Predicted effects of sequence swaps in a 63-residue minibinder against a DUF488 family protein

The target was a DUF488 family protein from a Gammaproteobacteria bacterium.

Target sequence: MPIRCTKHVYAPPEADDGCRIIVMRRYPRGVAKWRAHGFLPELAPTLPLVHWYHEQKNAIEAQWHNADPERFGTEIARFWRVYSRRYLSEMRRQRPLIEWLSALERDFGLTLTLLCACHDHRLCHRSLLADLIAESPARRPRR

Starting binder sequence: QKYSKKLMKKRFFKLLELMANFALETGDPEILYRFIERFYDEVFGDDDEEVFEEIEKQVKKVQ

Predicted starting complex, target first:
Amino acid sequence: MPIRCTKHVYAPPEADDGCRIIVMRRYPRGVAKWRAHGFLPELAPTLPLVHWYHEQKNAIEAQWHNADPERFGTEIARFWRVYSRRYLSEMRRQRPLIEWLSALERDFGLTLTLLCACHDHRLCHRSLLADLIAESPARRPRR
Amino acid sequence: QKYSKKLMKKRFFKLLELMANFALETGDPEILYRFIERFYDEVFGDDDEEVFEEIEKQVKKVQ
């Protein structure tokens, strides 16, 4: 799947990034303010979820990565399914913000590039968030 | 209801600043005006002086 809308926060800005948004819990060290147009920590996982993520991933790597690569793959896939469900559950409280971002992307035609510090984008909330923004309604809020 | 409105206002201010920064970088102030036109009704409805002041602040940045 293409990663059009996500990028490592330390990767150099590029012209076709469009609107660059940091989606980390804390503003990253050594990143000048001009590197991004916005900082939305609300879209980062909560600290408990981040701690759970690292604890589980480290345990799986320590136990299976070298000893049983097939089992390692299975455990990582299961871990990611659980994490994804929990992260998306957290993002339900951010639905209005996500819908506004969806409107910027679809109605305004803006490219939104989500930035975080995860080394592996396949195991990172920015991929889940990019999908969520692309899938969310872009319509004017009802009421 | 009041908590939700305060939270929505905070989110609006964050995106307003984001859009102003983007408008400045690209030299396209119309994108900021469109954002305001599209979304301020979600947070502006009780003659909220704080919302008006923040909009003026960000618009001034892009002219």

All structures and all changes in binding described here were computed by a model; none was measured in an experiment.

The variant of this binder carrying two swaps, Glu25 to Asp and Arg34 to Trp, was predicted to bind the target more tightly than the incumbent, here the starting design. Arg34, on the binder's second helix, had lain against the target's Phe108; Trp34 touched Leu104, Asp107 and Phe108. On the first helix, Glu25 had paired with the target's Arg20 and hydrogen-bonded to His37, and Asp25 kept only the His37 contacts. The broad aromatic ring probably suited the largely nonpolar patch at position 34, but the swaps came together and the gain cannot be assigned to either. Both were carried forward.

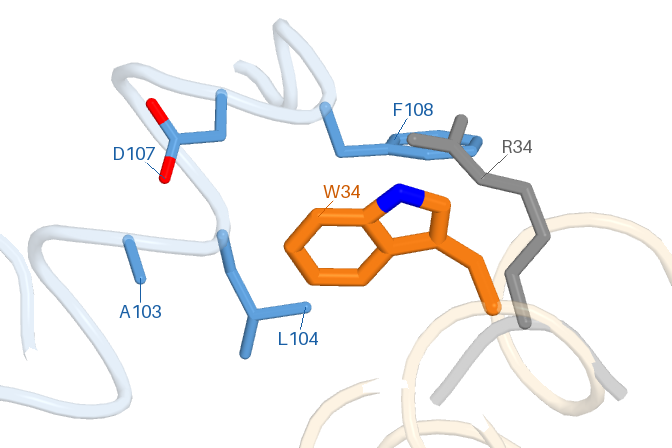
Close-up of Arg34 to Trp, with the old side chain in gray, the new one in orange and the target's Ala103, Leu104, Asp107 and Phe108 in blue. In every panel, a dashed line is a polar contact in that particular model; the description keeps to bonds found in a majority of the models.

For predicted binding to the target, Asn21 to Arg was inconsequential, and the incumbent stayed as it was. Asn21 sits on the binder's first helix, where it packed against the target's His37 and hydrogen-bonded to that residue's backbone. Arg21 gave up both contacts and reached the backbones of Lys33 and Ala36 instead. One set of polar contacts seems to have replaced another, which may be why the long, charged side chain made little difference.

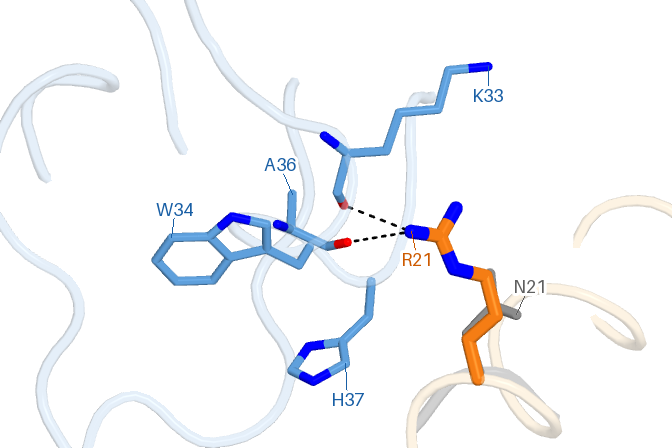
Close-up of Asn21 to Arg, with the target's Lys33, Trp34, Ala36 and His37.

Judged against the incumbent, the pair Asn21 to Tyr and Ile31 to Leu conferred greatly diminished predicted binding to the target, and neither was kept. Tyr21 still packed on the target's His37 but lost the hydrogen bond to its backbone. On the second helix, Ile31 had packed on the target's Leu104 and Phe108, whereas Leu31 made only light contact with Phe108 and Leu110. The weaker nonpolar packing at position 31 may have contributed, but the variant does not show how the loss divides between the two swaps.

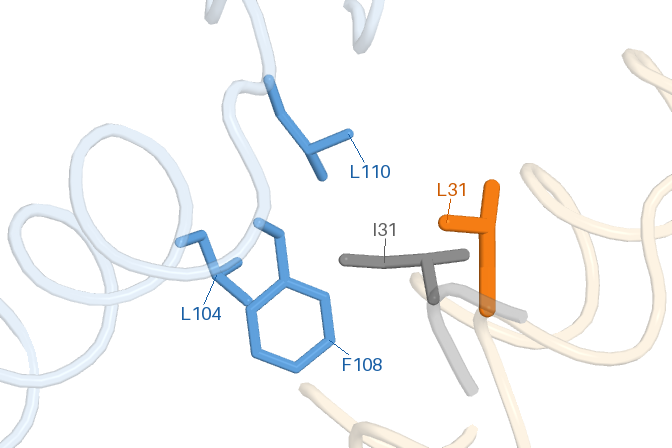
Close-up of Ile31 to Leu, with the target's Leu104, Phe108 and Leu110.

Phe52 to Tyr versus the incumbent, on predicted binding: a tie, so Phe52 remained. This residue lies on the binder's third helix and had no steady contact with the target, either as Phe or as Tyr. The swap adds a hydroxyl group to an aromatic ring, and a change that far from the interface would be expected to have little direct influence on it.

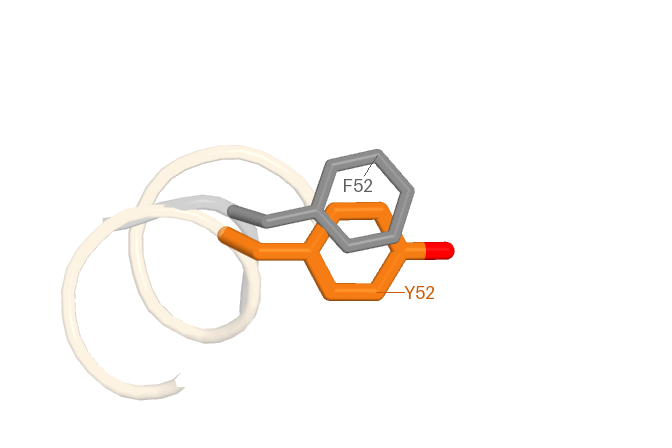
Close-up of Phe52 to Tyr, where no target residue is close enough to be drawn.

The short version for Arg11 to Val: likely better binding, according to the model, and the swap was carried forward. Arg11, on the first helix, had hydrogen-bonded to the target's Gln94 and to the backbone of Arg93, while also packing on Gln94 and Trp100. Val11 gave up those polar contacts and packed on Pro96, Leu97 and Trp100. A compact nonpolar side chain probably matched this greasy surface better, and the swap also removed a positive charge from the neighborhood of the target's Arg93. Nearby, the binder's Tyr3 and Leu7 gained contacts with the target's Arg95 and Pro96.

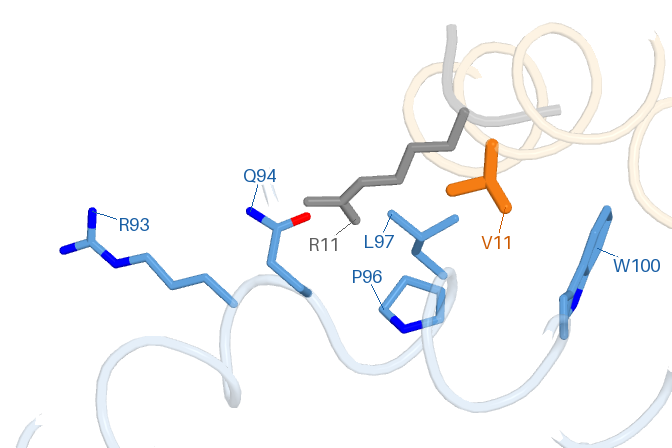
Close-up of Arg11 to Val, with the target's Arg93, Gln94, Pro96, Leu97 and Trp100.

Within the binder, the Asp41 to Thr change did not alter its predicted affinity for the target, and Asp41 stayed. Position 41 is on the second helix and made no steady target contact with either residue. Contacts elsewhere did move: the binder's Arg38 packed on the target's Trp100 and Asp107, and Glu42 formed a salt bridge with Arg139, while Met8 and Val11 lost their packing on Trp100. These gains and losses may have roughly offset one another.

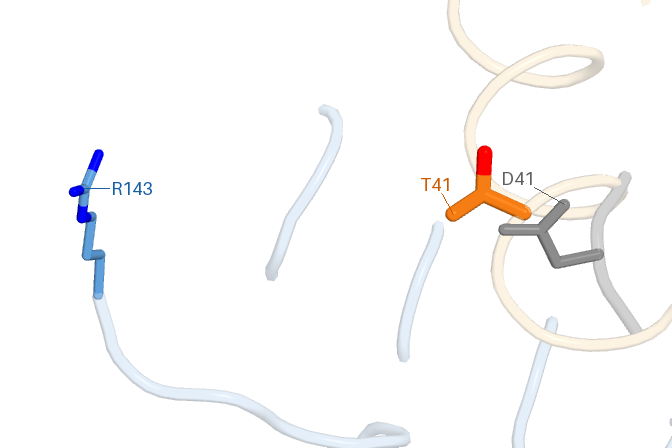
Close-up of Asp41 to Thr, with the target's Arg143.

The variant with Glu42 to Val was predicted to bind the target less tightly than the incumbent, so Glu42 was retained. This residue sits near the end of the second helix, against the target's Trp100, and Val42 packed on the same ring. The listed contacts therefore do not explain the loss. One possible reason is charge: Val cannot offer the negative group that Glu holds close to the target's arginine-rich tail.

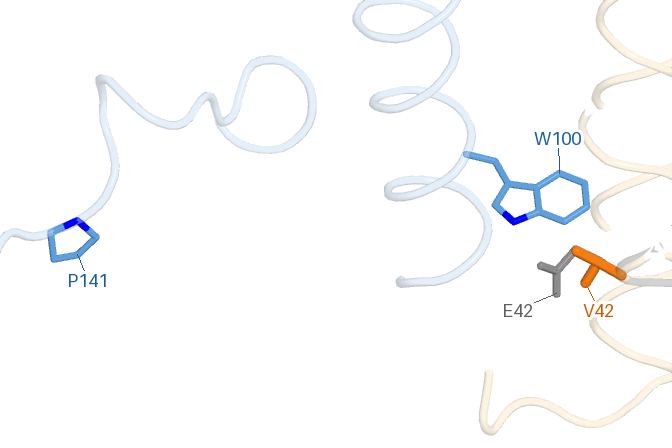
Close-up of Glu42 to Val, with the target's Trp100 and Pro141.

For predicted binding to the target, Val11 to Phe was inconsequential, and the incumbent kept Val11. The larger aromatic side chain held all three earlier contacts, with the target's Pro96, Leu97 and Trp100, and added Gln94. Around it, the binder's Tyr3 gained a hydrogen bond to the backbone of Arg92 and Lys10 a salt bridge with Glu42 of the target, while Leu7 lost its contact with Pro96. The site apparently had room for a bulky nonpolar group, but the added contact brought no predicted benefit.

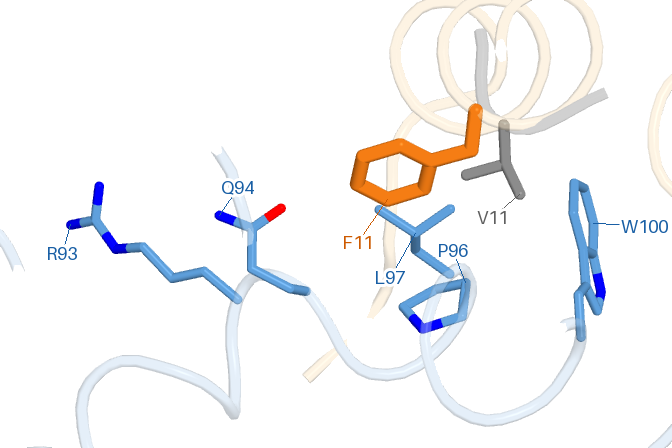
Close-up of Val11 to Phe, with the target's Arg93, Gln94, Pro96, Leu97 and Trp100.

Judged against the incumbent, Leu15 to Lys together with Asp25 to Glu conferred much diminished predicted binding to the target, and both were dropped. Leu15 lies in the middle of the first helix and had packed on the target's Leu97, Trp100 and Leu101; Lys15 lost Leu101. Glu25 kept the same His37 contacts as Asp25. The binder's predicted placement on the target also shifted, and Tyr3, Leu7 and Met8 lost packing at Arg95 and Pro96. A charged group among nonpolar target residues is a likely contributor, though the two swaps were not separated.

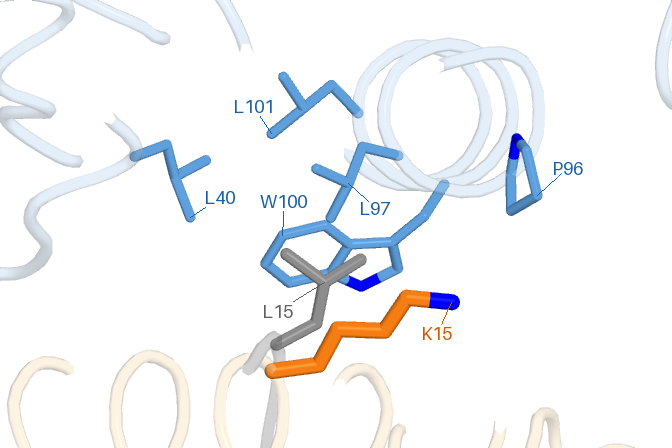
Close-up of Leu15 to Lys, with the target's Leu40, Pro96, Leu97, Trp100 and Leu101.

Met8 to Leu versus the incumbent, on predicted binding: advantage to the variant, which became the new incumbent. Position 8 is on the first helix, and both residues packed on the target's Pro96 and Trp100, so its direct contacts do not account for the gain. Changes appeared on the second helix instead, where Ile31 and Trp34 regained contact with the target's Leu104, while Arg38 lost a salt bridge with Asp107. Whether those shifts caused the improvement is unclear.

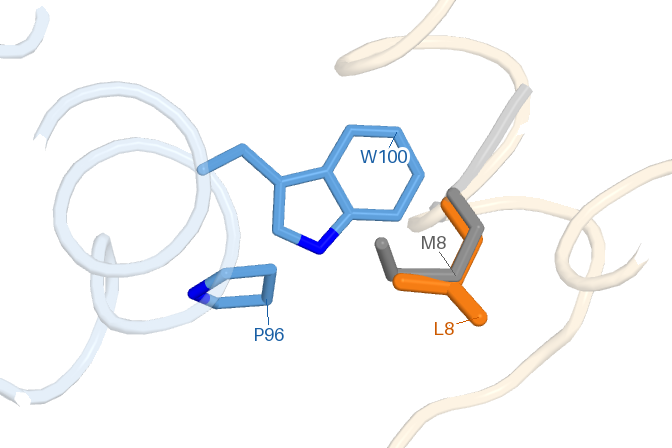
Close-up of Met8 to Leu, with the target's Pro96 and Trp100.

The short version for Leu18 to Tyr: likely no change in binding, by the model's estimate, and Leu18 was kept. Leu18, on the first helix, reached the target's strand residues Cys19 and Ile21 as well as His37. Tyr18 left the strands and packed along the loop formed by His37, Gly38, Phe39 and Leu40, with a hydrogen bond to the backbone of Phe39. The new loop contacts may have compensated for the lost nonpolar ones.

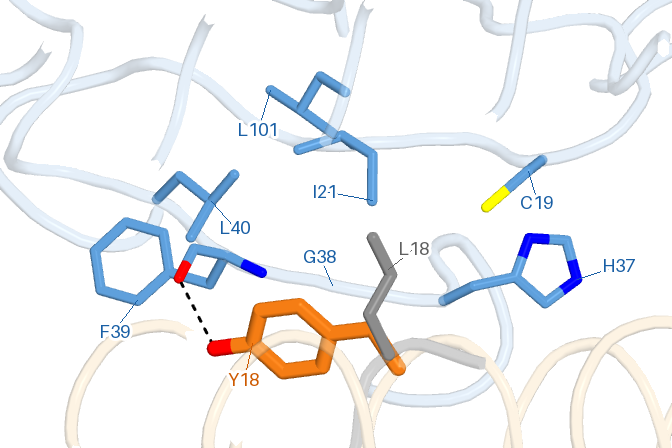
Close-up of Leu18 to Tyr, with the target's Cys19, Ile21, His37, Gly38, Phe39, Leu40 and Leu101.

Within the binder, the combined Lys14 to His and Leu15 to Tyr change sharply decreased its predicted affinity for the target, and neither swap was kept. Lys14 had formed a salt bridge with the target's Glu42; His14 had a hydrogen bond there instead. Tyr15 touched more target residues than Leu15, adding Leu40 and Leu104 and a hydrogen bond to the backbone of Leu97. More contacts did not mean better predicted binding. The weakened charge pairing at Glu42 may have cost something, but the two effects cannot be told apart.

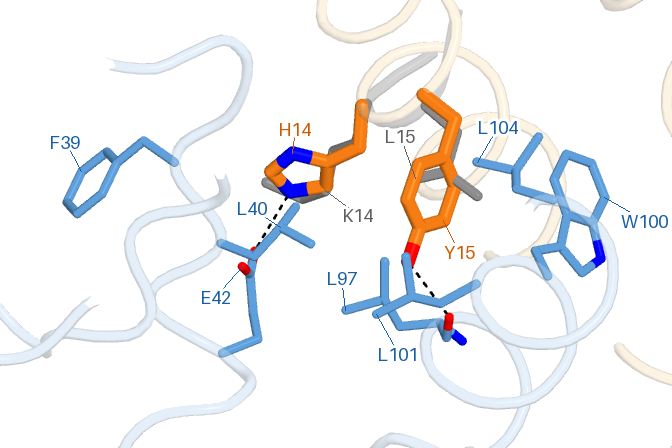
Close-up of Leu15 to Tyr and Lys14 to His, with the target's Phe39, Leu40, Glu42, Leu97, Trp100, Leu101 and Leu104.

The variant with Arg38 to Gln was predicted to bind the target about as tightly as the incumbent, which was left unchanged. Arg38, on the second helix, had hydrogen-bonded to the backbone of the target's Arg139 and packed on Pro141. The shorter, uncharged Gln38 had only marginal contact with Pro141 and Arg142. Since losing most of those contacts cost nothing noticeable, they probably contributed little to the predicted binding.

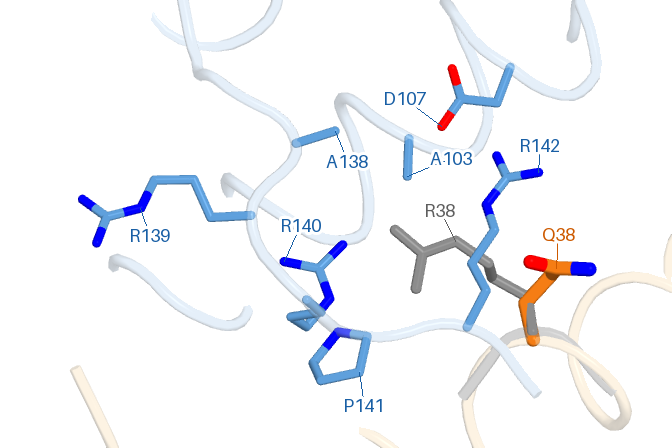
Close-up of Arg38 to Gln, with the target's Ala103, Asp107, Ala138, Arg139, Arg140, Pro141 and Arg142.

For predicted binding to the target, Tyr3 to Glu was inconsequential, and Tyr3 stayed in the incumbent. Tyr3 lies in the loop before the first helix, where it packed on the target's Arg95 and Pro96 and hydrogen-bonded to Glu99. Glu3 lost the Glu99 bond, kept Pro96 and formed a salt bridge with Arg95. The new attraction of opposite charges may have balanced the lost aromatic packing and hydrogen bond.

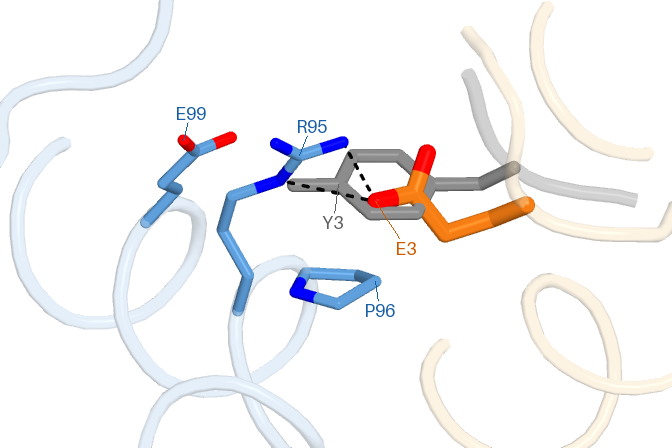
Close-up of Tyr3 to Glu, with the target's Arg95, Pro96 and Glu99.

Judged against the incumbent, Asn21 to Gln conferred no change in predicted binding to the target, and Asn21 remained. Gln21 still packed on the target's His37 but no longer hydrogen-bonded to its backbone. The two side chains carry the same polar group and differ only in length. That single hydrogen bond does not appear to be essential, in keeping with the tie seen when Arg21 also gave it up.

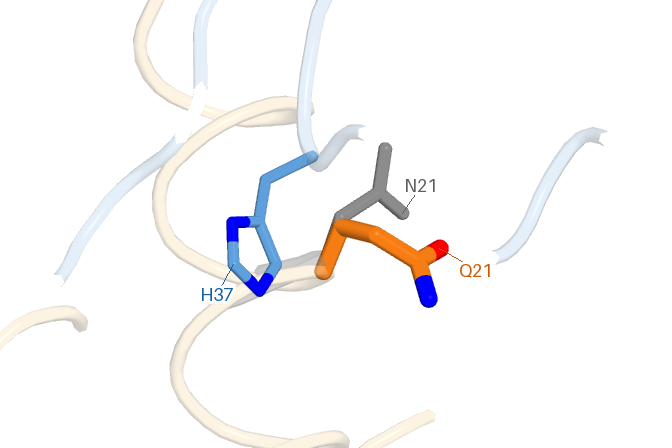
Close-up of Asn21 to Gln, with the target's His37.

Leu18 to Thr versus the incumbent, on predicted binding: a tie, and Leu18 was retained. The smaller, partly polar Thr18 lost contact with the target's Cys19 but still packed on Ile21 and His37, and it added Gly38. Enough of the original packing seems to have survived for the swap to pass without a predicted penalty.

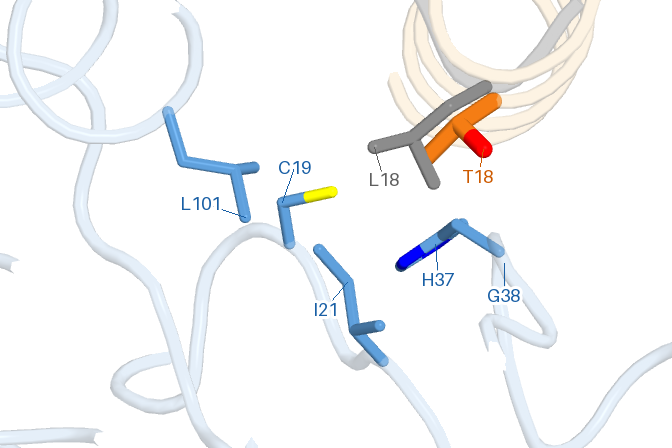
Close-up of Leu18 to Thr, with the target's Cys19, Ile21, His37, Gly38 and Leu101.

The short version for Phe12 to Tyr: likely no change in binding, again as computed, so the incumbent kept Phe12. This first-helix residue packed on the target's Trp100 both before and after the swap. The aromatic ring was preserved and only a hydroxyl group was added, which fits the neutral result.

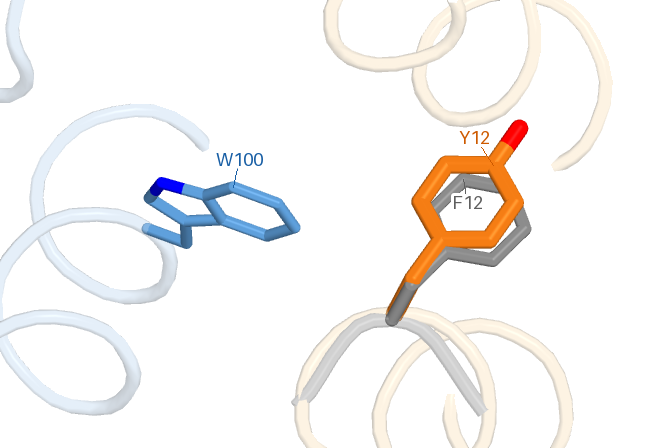
Close-up of Phe12 to Tyr, with the target's Trp100.

Within the binder, the Val11 to Leu change decreased its predicted affinity for the target, and Val11 stayed. Leu11 packed on the same three target residues as Val11: Pro96, Leu97 and Trp100. Some neighbors loosened, with Lys14 losing Leu40, Leu15 losing Leu101 and Phe39 losing Ala103. Size alone is a poor explanation, because the larger Phe11 had tied with Val11; the contacts do not settle the matter.

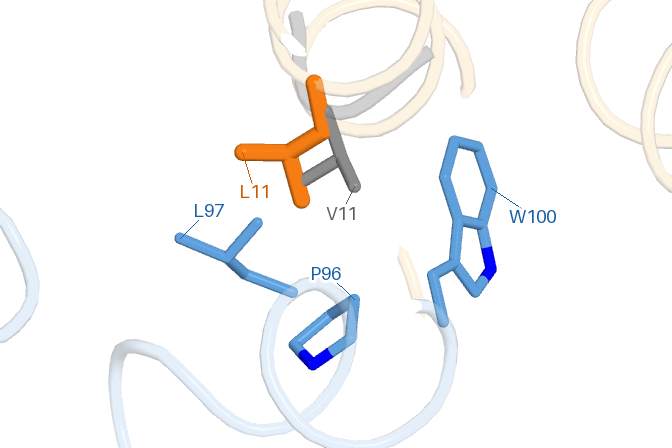
Close-up of Val11 to Leu, with the target's Pro96, Leu97 and Trp100.

The overall best design was therefore the incumbent carrying Met8 to Leu, Arg11 to Val, Glu25 to Asp and Arg34 to Trp. It was predicted to bind far better than the starting design, and the model was confident in its placement on the target.

Final binder sequence: QKYSKKLLKKVFFKLLELMANFALDTGDPEILYWFIERFYDEVFGDDDEEVFEEIEKQVKKVQ

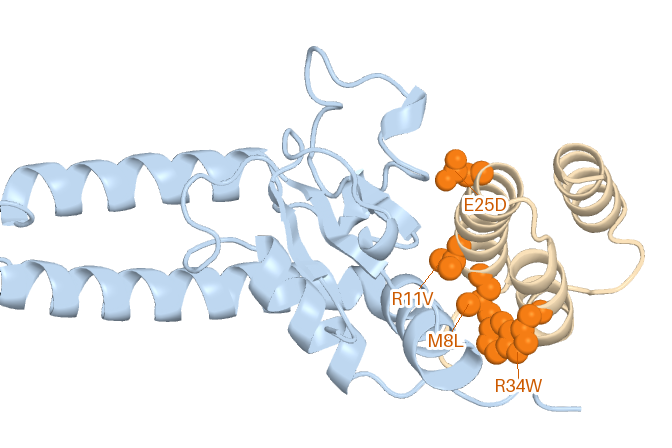
The whole final complex, with the target in pale blue, the binder in pale orange and the side chains that differ from the start as orange spheres.

The predictions favor a binder that lays two helices over a mostly nonpolar target surface centered on Trp100. On the first helix, Leu8, Val11, Phe12 and Leu15 cover Pro96, Leu97, Trp100 and Leu101. Position 11 favors a nonpolar side chain over Arg, but not every one: Val and Phe were equivalent, and Leu was worse. Position 8 prefers Leu to Met. Position 12 accepts either Phe or Tyr. Leu15 is best left alone, since both variants that changed it fared far worse, although each carried a second swap.

On the second helix, Ile31, Trp34, Phe35 and Phe39 cover Trp100, Leu104 and Phe108. Trp34 arrived in an improved pair, so its own share is unproven, as is the harm from Leu31. Around the edges, Lys14 pairs with the target's Glu42, and Asp25 with His37. An acidic residue at position 42 is preferred to Val.

Other sites are forgiving. Position 3 accepts Tyr or Glu, position 18 Leu, Tyr or Thr, position 21 Asn, Arg or Gln, and position 38 Arg or Gln. The swaps tried at positions 41 and 52, away from the interface, changed nothing noticeable. What the predictions advise against is placing a charge within the nonpolar center, removing the acid at position 42, and assuming that a larger side chain or a longer list of contacts will bring tighter binding.